# Matching a Two-Faced Surface: A Helical Minibinder on an MPN Domain

The target is an MPN domain-containing protein from Pseudomonadota, and the binder is a 79-residue helical minibinder. Every structure here is a computed model, and every verdict on binding is inferred from such models, not from experiment.

Target sequence: MFTEKEVRFIALAHKIVARRLITSDSMSSPALMHEYLFTKLAVLEHEVFLLILLDNQHRIIESVEISRGTIDQASVYPREVVKTALQYNAAVVMFAHNHPSGVAEPSRADHQITERLQAALGLVDIRVLDHFVVGGETIISFAERGYL

Starting binder sequence: NSDEDELDEREAAELFEDIYREARKSDRPLTDDEERRYRILLRIAMRVFFHRGITNRRAQRRVREFRDIYLRRLRLRNQ

Predicted starting complex, target first:
Amino acid sequence: MFTEKEVRFIALAHKIVARRLITSDSMSSPALMHEYLFTKLAVLEHEVFLLILLDNQHRIIESVEISRGTIDQASVYPREVVKTALQYNAAVVMFAHNHPSGVAEPSRADHQITERLQAALGLVDIRVLDHFVVGGETIISFAERGYL
Amino acid sequence: NSDEDELDEREAAELFEDIYREARKSDRPLTDDEERRYRILLRIAMRVFFHRGITNRRAQRRVREFRDIYLRRLRLRNQ
């Protein structure tokens, strides 16, 4: 369990990494995207599902926590994802979530929720560029795996 | 901008200095909890302080020293 100073350091590190990513083209810096996701998600003891909102130039507008706890079709609601994407005027999105177990391999439930959200966002002309799964120090990309 | 970046990086360096000083106090083998925490902290510190354009040599030295503490105490754990 991280100490209070360690928690503060990690939070500040995420802020620094996030600023570096926002001031760059996210598609041109995979390593920086991975560290952004690592500092946000790898230290968590529970599952969190993030919606990453992008503009027309694929720059990050914002990252929003959609769900806490077990991630499945009953806990991640397409209506809330679509509402949030429209509220931020996102042109495209990415998803990210963590497996506290440390195993980054996407589950069947991860595939099912991704397909469901992609379909819902597709109805409003918002494309899903990727879904990242963070397990310990490993990050798996759906796009790199050909799942998208 | 660079002013905001400098302030945040200085604060991060100060926090990491405290983390380093605490880790330095012990020569015992790492516990499972310490091994996990130190490994994560080291990775994060490397990304923060060895990013392109960073010139805080003191922070960089502390990261390398923290790595040496981690590796030394990890070897003791694995004996």

The site poses a problem of mixed chemistry. One target helix offers a greasy strip, F9, L12, A13 and I16, flanked by the basic residues K5, R8, K15, R19 and R20. Nearby lie two more nonpolar residues, F2 and F38, and the acids E6, E35, E45 and E137. A binder must cover the grease while placing each charge beside its opposite.

The starting binder did this with two helices. Its first set acids (E4, D5, D8, E9, D18) against the basic flank and laid A12, L15, F16 and I19 over the strip. Its second brought I40, L41, I44 and F49 to the phenylalanines, with arginines facing the acids.

## E9V and D33R

In the starting design, binder E9 lay against target I16 and formed a salt bridge with target R20. Binder D33 hydrogen-bonded to the backbone of target M1. This mutant replaced both acids, one with valine and one with arginine.

The binder bearing E9V and D33R was predicted to engage the target more tightly than the starting design, and it became the best design so far. V9 kept its contact with I16 but gave up the salt bridge, while R33 found no steady partner. Valine may simply suit a nonpolar neighbor better, though the two swaps were not separated.

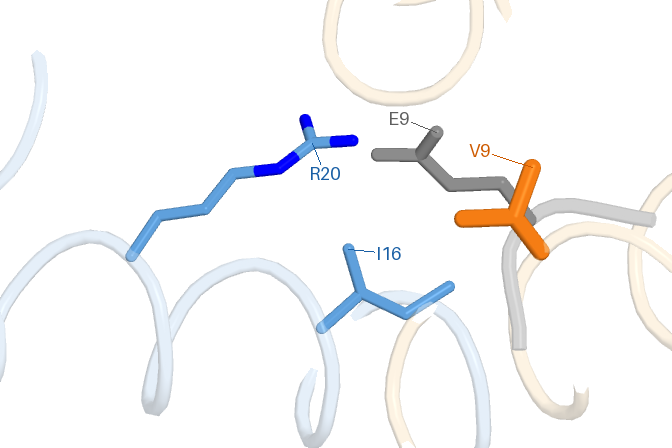
Close-up of E9V near target I16 and R20, with the old side chain in gray, the new one in orange and the target's residues in blue. These views use one predicted model apiece and draw its polar contacts as dashes; the description keeps to bonds found in a majority of the models.

## A12Y, R37K, I44W and R47E

Binder A12 sat on target F9 and L12, and I44 nestled among F9, I10, F38 and T39. R37 paired with target E6, and R47 lay along E35. The swaps enlarged the first two side chains, kept the charge at 37 and reversed it at 47.

A12Y, R37K, I44W and R47E are worth a look together, because they were predicted to impair binding; the best design so far stood. The whole binder shifted. W44 moved to I10, A13, H14 and V17, E47 paired with target K40, and binder R39 and R43 lost their acidic partners. The bulk of tryptophan may have forced the move, but no single swap can be blamed.

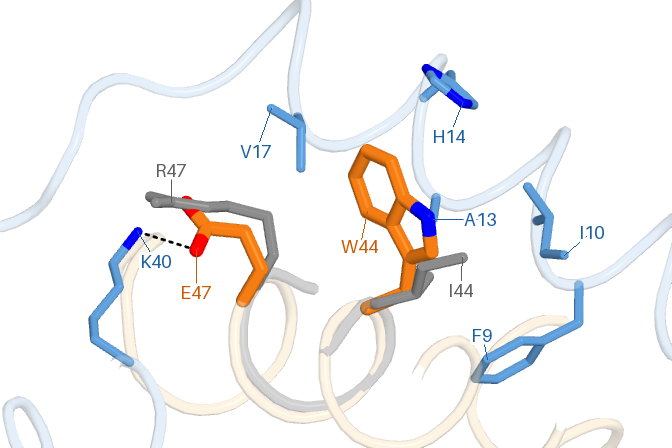
Close-up of I44W and R47E, with the old binder laid onto the new pose, near target F9, I10, A13, H14, V17 and K40.

## E4L, D5E, E11A and D32P

Binder E4 and D5 both formed salt bridges with target R19. E11 paired with target R8 and lay on L12, while D32 touched nothing steadily. Here one acid was lengthened and three were replaced by uncharged residues.

Owing to E4L, D5E, E11A and D32P, the modelled complex strengthened, and all four swaps were carried forward. E5 now reached target R20, with both a salt bridge and close packing. L4 and A11 made only glancing contact with R19 and L12. The longer acid's new pairing is a plausible contributor, but the swaps were tested only as a group.

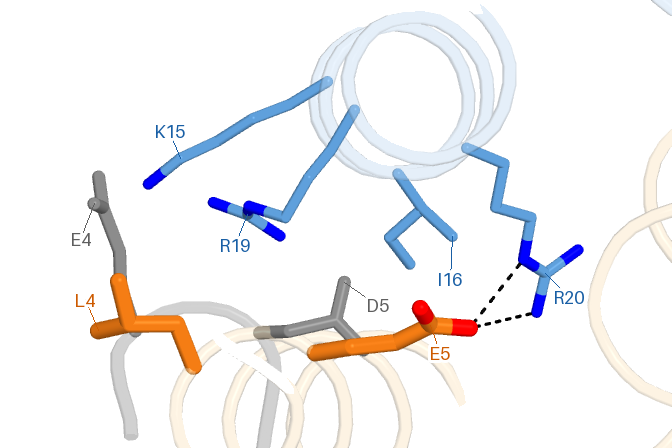
Close-up of D5E and E4L near target K15, I16, R19 and R20.

## R37V

Binder R37 lay on target F2 and E6 and formed a salt bridge with E6. Valine removed that charge.

The R37V variant's predicted binding paralleled that of the best design so far, which was kept. V37 held on to F2, and binder R33 took over the salt bridge with E6 while also hydrogen-bonding to the backbone of M1. A neighboring arginine thus appears able to cover the loss.

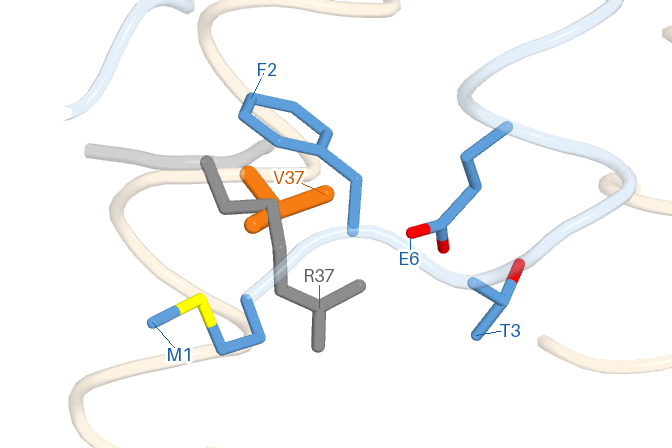
Close-up of R37V near target M1, F2, T3 and E6.

## R33I

Binder R33 only grazed target M1. Isoleucine exchanged its charge for a compact nonpolar side chain.

The binder bearing R33I was predicted to engage the target as tightly as the best design so far, so the arginine stayed. I33 also just brushed M1, while binder R37 gained a hydrogen bond to that residue's backbone. With so little contact before or after, a neutral result is unsurprising.

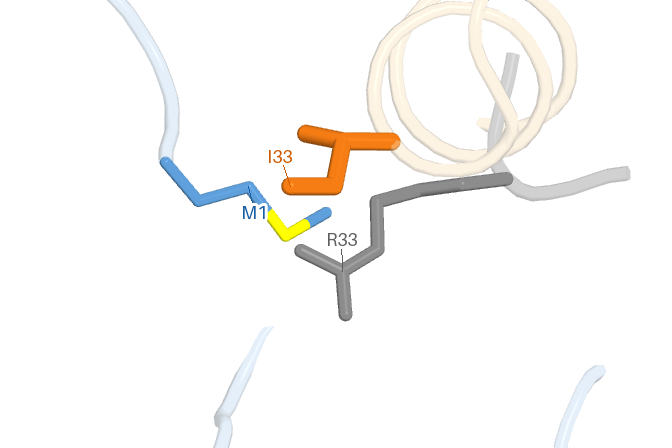
Close-up of R33I near target M1.

## R39F and I40L

Binder R39 lay against target E137 and formed a salt bridge with it. I40 rested on target F2 and F38. One swap traded charge for an aromatic ring; the other changed only the shape of an aliphatic side chain.

R39F and I40L are worth a look, because together they were predicted to impair binding, and neither was kept. F39 still touched E137 but could not pair with its charge. L40 kept both phenylalanines and added V43. The lost salt bridge is the likelier cause, though this pair alone cannot prove it.

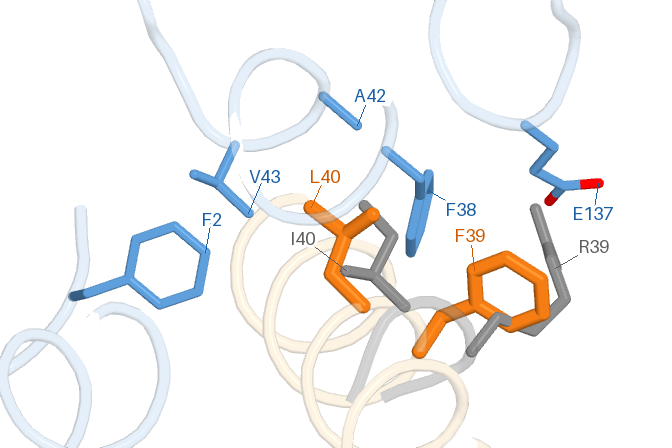
Close-up of I40L and R39F near target F2, F38, A42, V43 and E137.

## A11V

Binder A11 skimmed target L12. Valine offered a little more nonpolar surface at the same spot.

Owing to A11V, the complex was neither strengthened nor weakened in the prediction, and alanine was retained. V11 did settle onto L12, and binder R47 regained a salt bridge with target E35. The contacts do not explain why these additions brought no gain.

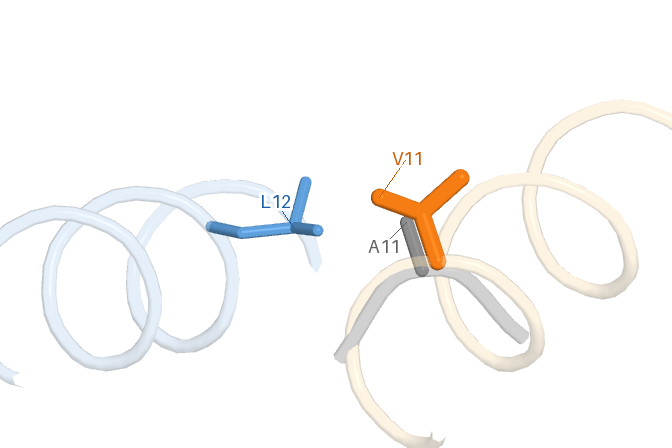
Close-up of A11V near target L12.

## R47I

Binder R47 lay along target E35, and its backbone hydrogen-bonded to target R20. Isoleucine removed the positive charge beside that acid.

The R47I variant's predicted binding outperformed that of the best design so far, and the swap was carried forward. I47 kept both the contact with E35 and the backbone hydrogen bond, even as binder R43 lost its salt bridge with E35. An aliphatic side chain may do better here because it leaves no charge in need of a partner.

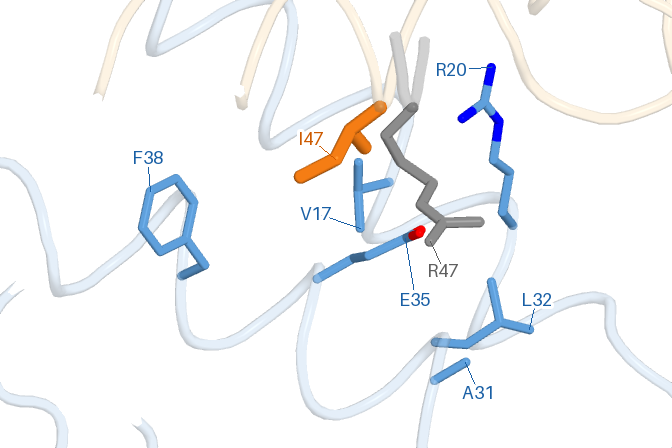
Close-up of R47I near target V17, R20, A31, L32, E35 and F38.

## H51G and I54V

Binder H51 rested on target R20, which I54 only skimmed. These loop swaps removed one side chain and trimmed the other.

The binder bearing H51G and I54V was predicted to engage the target as tightly as the best design so far, which was left unchanged. Both new residues made slight contact with R20. The histidine's contribution therefore seems small.

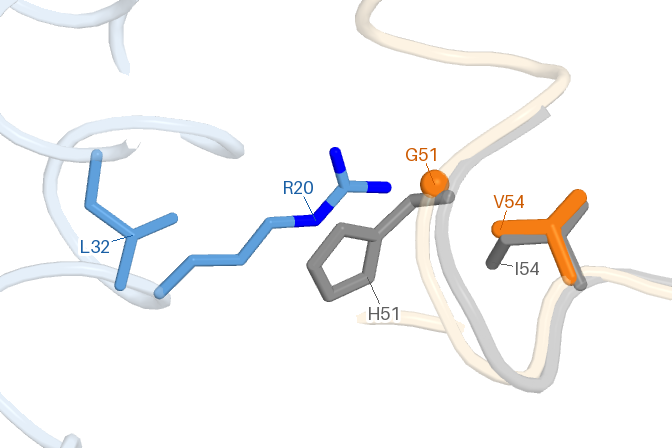
Close-up of H51G and I54V near target R20 and L32.

## R33W, R39E, I40P and F49M

In the current best, binder R33 paired with target E45 and R39 with E137. I40 covered F2, F38 and V43, and F49 lay on F9. The mutant changed all four, reversing the charge at 39 and placing a proline within a helix.

R33W, R39E, I40P and F49M are worth a look as a set, because they were predicted to impair binding; none was adopted. W33 gained contact with M1, but E39 faced a like charge in E137, P40 kept only F2, and M49 scarcely met F9. Repulsion at 39 probably contributed, alongside the other losses.

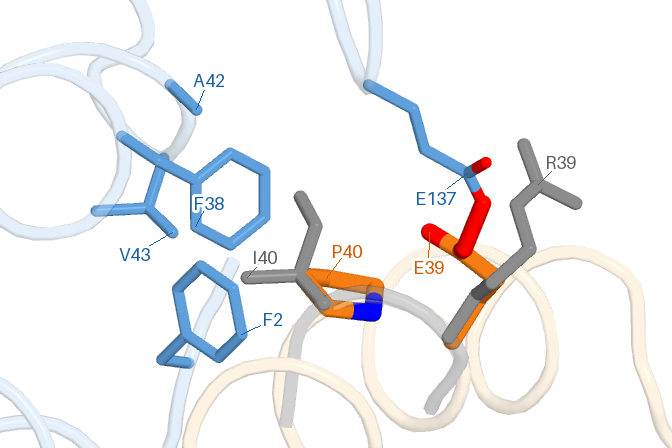
Close-up of I40P and R39E near target F2, F38, A42, V43 and E137.

## L41F

Binder L41 lay on target F2, E6 and I10. Phenylalanine put a larger, aromatic side chain there.

Owing to L41F, the modelled complex became no stronger and no weaker, and leucine remained. F41 added contact with F9, while binder I40 lost F2 and I44 lost F9. The larger ring may have gained surface at its neighbors' expense.

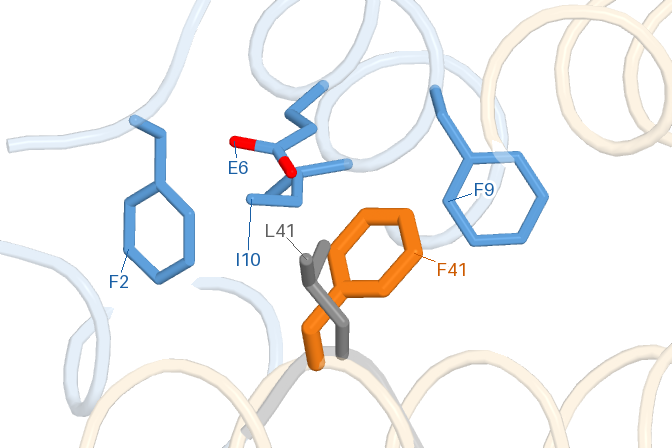
Close-up of L41F near target F2, E6, F9 and I10.

## L15M

Binder L15 covered target R8 and F9. Methionine kept the position nonpolar but made it more flexible.

The L15M variant's predicted binding paralleled that of the best design so far, and the swap was not taken up. M15 also reached L12, while binder D18 lost its salt bridge with target K5. The similar nonpolar character of the two side chains may account for the tolerance.

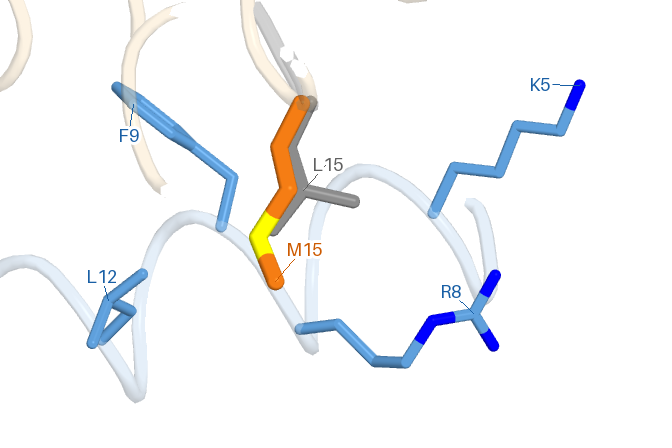
Close-up of L15M near target K5, R8, F9 and L12.

## L4Y, A12S, L15V and I40L

Binder L4 grazed target R19, A12 lay on F9 and L12, L15 on R8 and F9, and I40 on F2, F38 and V43. All four swaps were fairly gentle, though two introduced a hydroxyl group.

The binder bearing L4Y, A12S, L15V and I40L was predicted to engage the target as tightly as the best design so far, which stood. Y4 settled on R19, V15 added K5, and S12 and L40 kept their predecessors' contacts. That preserved contact fits the neutral result, although opposing effects could be hidden within the group.

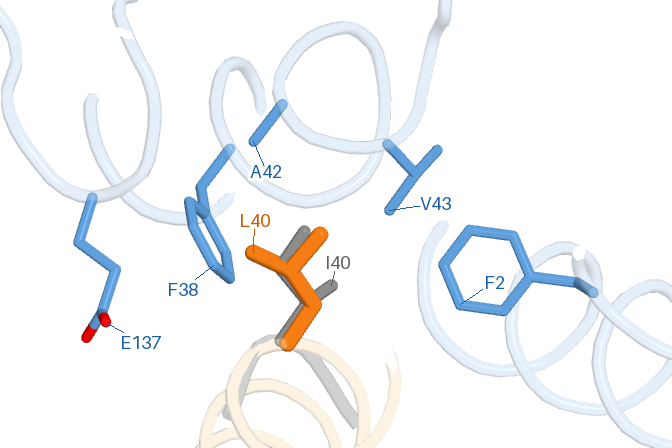
Close-up of I40L near target F2, F38, A42, V43 and E137.

## D8A, F16H, R39Q and I47A

Binder D8 lay across target L12, K15 and I16 and formed salt bridges with K15 and R19. F16 covered F9, R39 paired with E137, and I47 lay on E35. The swaps removed two charges, shortened an aliphatic side chain and replaced a phenylalanine with histidine.

D8A, F16H, R39Q and I47A are worth a look, because together they were predicted to impair binding severely; all were dropped. A8 and Q39 kept only faint contact, and H16 had none that was steady. A47 retained its predecessor's contacts. Losing charge pairs and aromatic cover at once is a likely cause, but the shares are unknown.

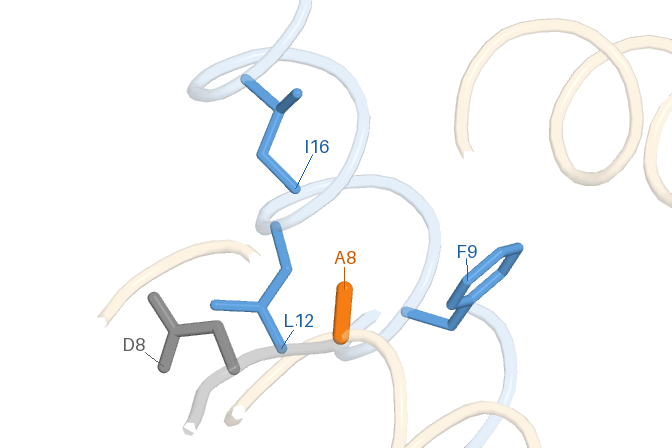
Close-up of D8A, with the old binder laid onto the new pose, near target F9, L12 and I16.

## D8I

This mutant tested binder D8 alone, with its salt bridges to target K15 and R19. Isoleucine offered grease in place of charge.

Owing to D8I, the complex was predicted to weaken, and the aspartate stayed. I8 covered F9, L12, A13 and I16, yet binder E5 and V9 lost their packing against the target. Added nonpolar contact apparently did not repay the lost acid.

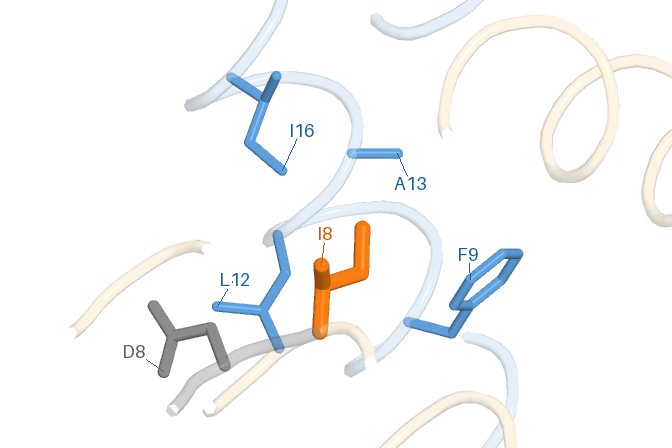
Close-up of D8I, with the old binder laid onto the new pose, near target F9, L12, A13 and I16.

## I19V and V48A

Binder I19 lay on target E6 and F9. V48 touched A13, and its backbone hydrogen-bonded to R20. Both swaps trimmed nonpolar side chains.

The I19V and V48A variant's predicted binding paralleled that of the best design so far, which was retained. V19 lost F9 and A48 lost A13, but the backbone hydrogen bond survived. These small losses of surface seem tolerable.

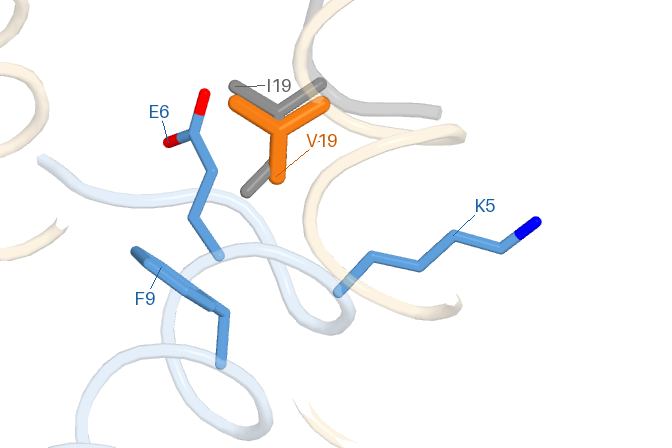
Close-up of I19V near target K5, E6 and F9.

## R33K, I47L, F49Q and H51D

Binder R33 paired with target E45, I47 lay on E35, F49 covered F9, and H51 rested on R20. Two swaps were conservative; the others put a polar residue at 49 and an acid at 51.

The binder bearing R33K, I47L, F49Q and H51D was predicted to engage the target less tightly than the best design so far, and was set aside. L47 kept its predecessor's contacts, but K33 and D51 had no steady ones. Q49 left F9 for a light touch on R20. Loss of the aromatic ring is a reasonable suspect, not an isolated cause.

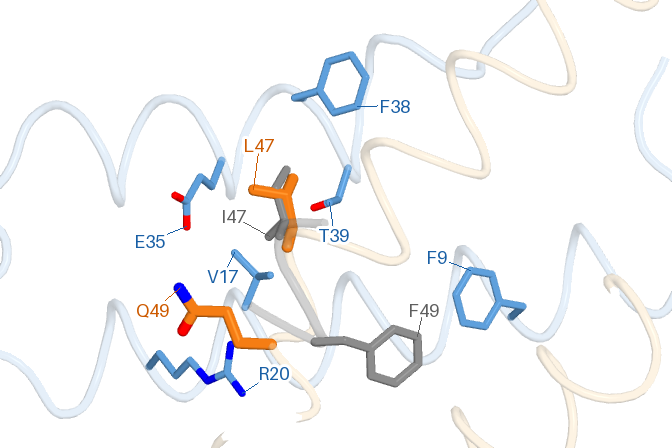
Close-up of I47L and F49Q near target F9, V17, R20, E35, F38 and T39.

## A12L and F49G

Binder A12 fitted over target F9 and L12, while F49 lay on F9. One swap added bulk to the first helix; the other removed a whole side chain from the second.

A12L and F49G are worth a look, because the pair was predicted to impair binding severely, and it was rejected. L12 lost target L12, G49 touched nothing steadily, and binder E5 lost its salt bridge with R20. Extra bulk at 12 and missing aromatic cover at 49 may both have hurt.

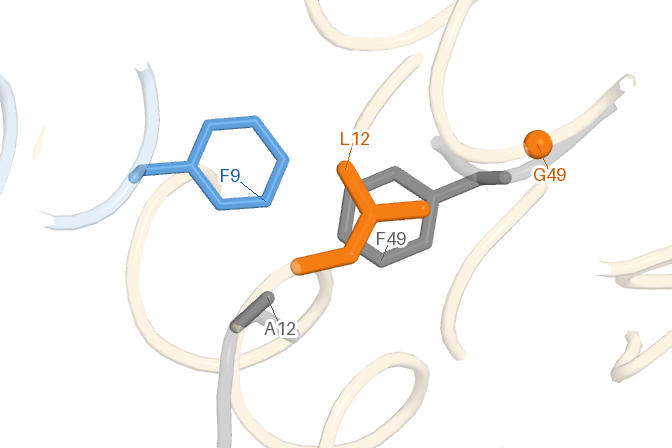
Close-up of A12L and F49G, with the old binder laid onto the new pose, near target F9.

## R21Q

Binder R21 had no steady contact with the target. Glutamine removed its positive charge.

Owing to R21Q, the modelled complex was essentially unchanged, and the arginine was kept. Q21 was equally detached, consistent with a position outside the working interface.

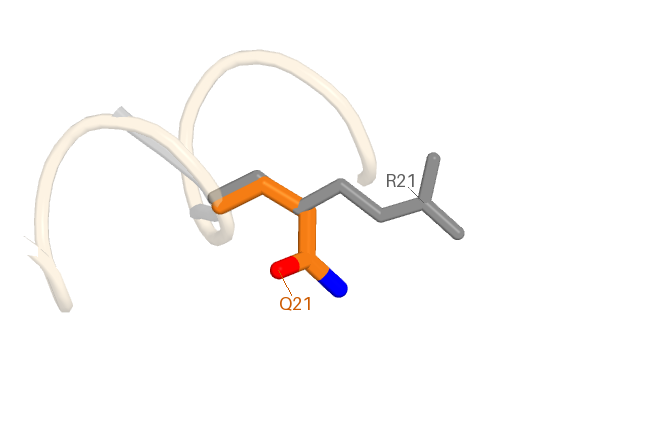
Close-up of R21Q, where no target residue lies close enough to be drawn.

## The final design

The overall best was the design that arose with R47I. It combined E4L, D5E, E9V, E11A, D32P, D33R and R47I, and its predicted binding was far better than that of the starting binder.

Final binder sequence: NSDLEELDVRAAAELFEDIYREARKSDRPLTPREERRYRILLRIAMIVFFHRGITNRRAQRRVREFRDIYLRRLRLRNQ

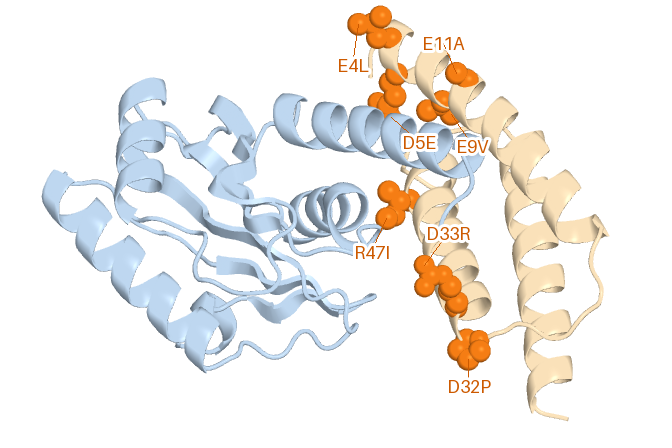
The whole final complex, with the target in pale blue, the binder in pale orange and the side chains that differ from the start shown as orange spheres.

## What this target wants from a binder

The predictions favor an acid at binder position 8, facing target K15 and R19. This is the clearest charge lesson, because D8I weakened the complex on its own. Glutamate at 5, facing R20, and valine at 9, against I16, belong to the improved design, but each arrived with other swaps.

On the second helix, arginine at 39 suits target E137. Phenylalanine, glutamate and glutamine there all appeared in weaker mutants, though always in company. At 47, isoleucine was favored over arginine in a direct comparison; leucine and alanine appeared only in weaker groups.

The greasy strip calls for nonpolar cover. Phenylalanine at 16 and 49 is the cautious choice over F9, since every replacement tried came in a losing group. Position 12 seems to want a small residue, and isoleucine at 44 is safer than tryptophan, again with the causes unseparated. Positions 15 and 41 accept some variation in nonpolar shape.

Other positions are forgiving. Valine at 37, isoleucine at 33, valine at 11 and glutamine at 21 each left predicted binding about the same. What the predictions advise against is trading D8 for grease, setting an acid against E137, or stripping the aromatic cover from F9. They also caution that added contact alone does not ensure a better binder.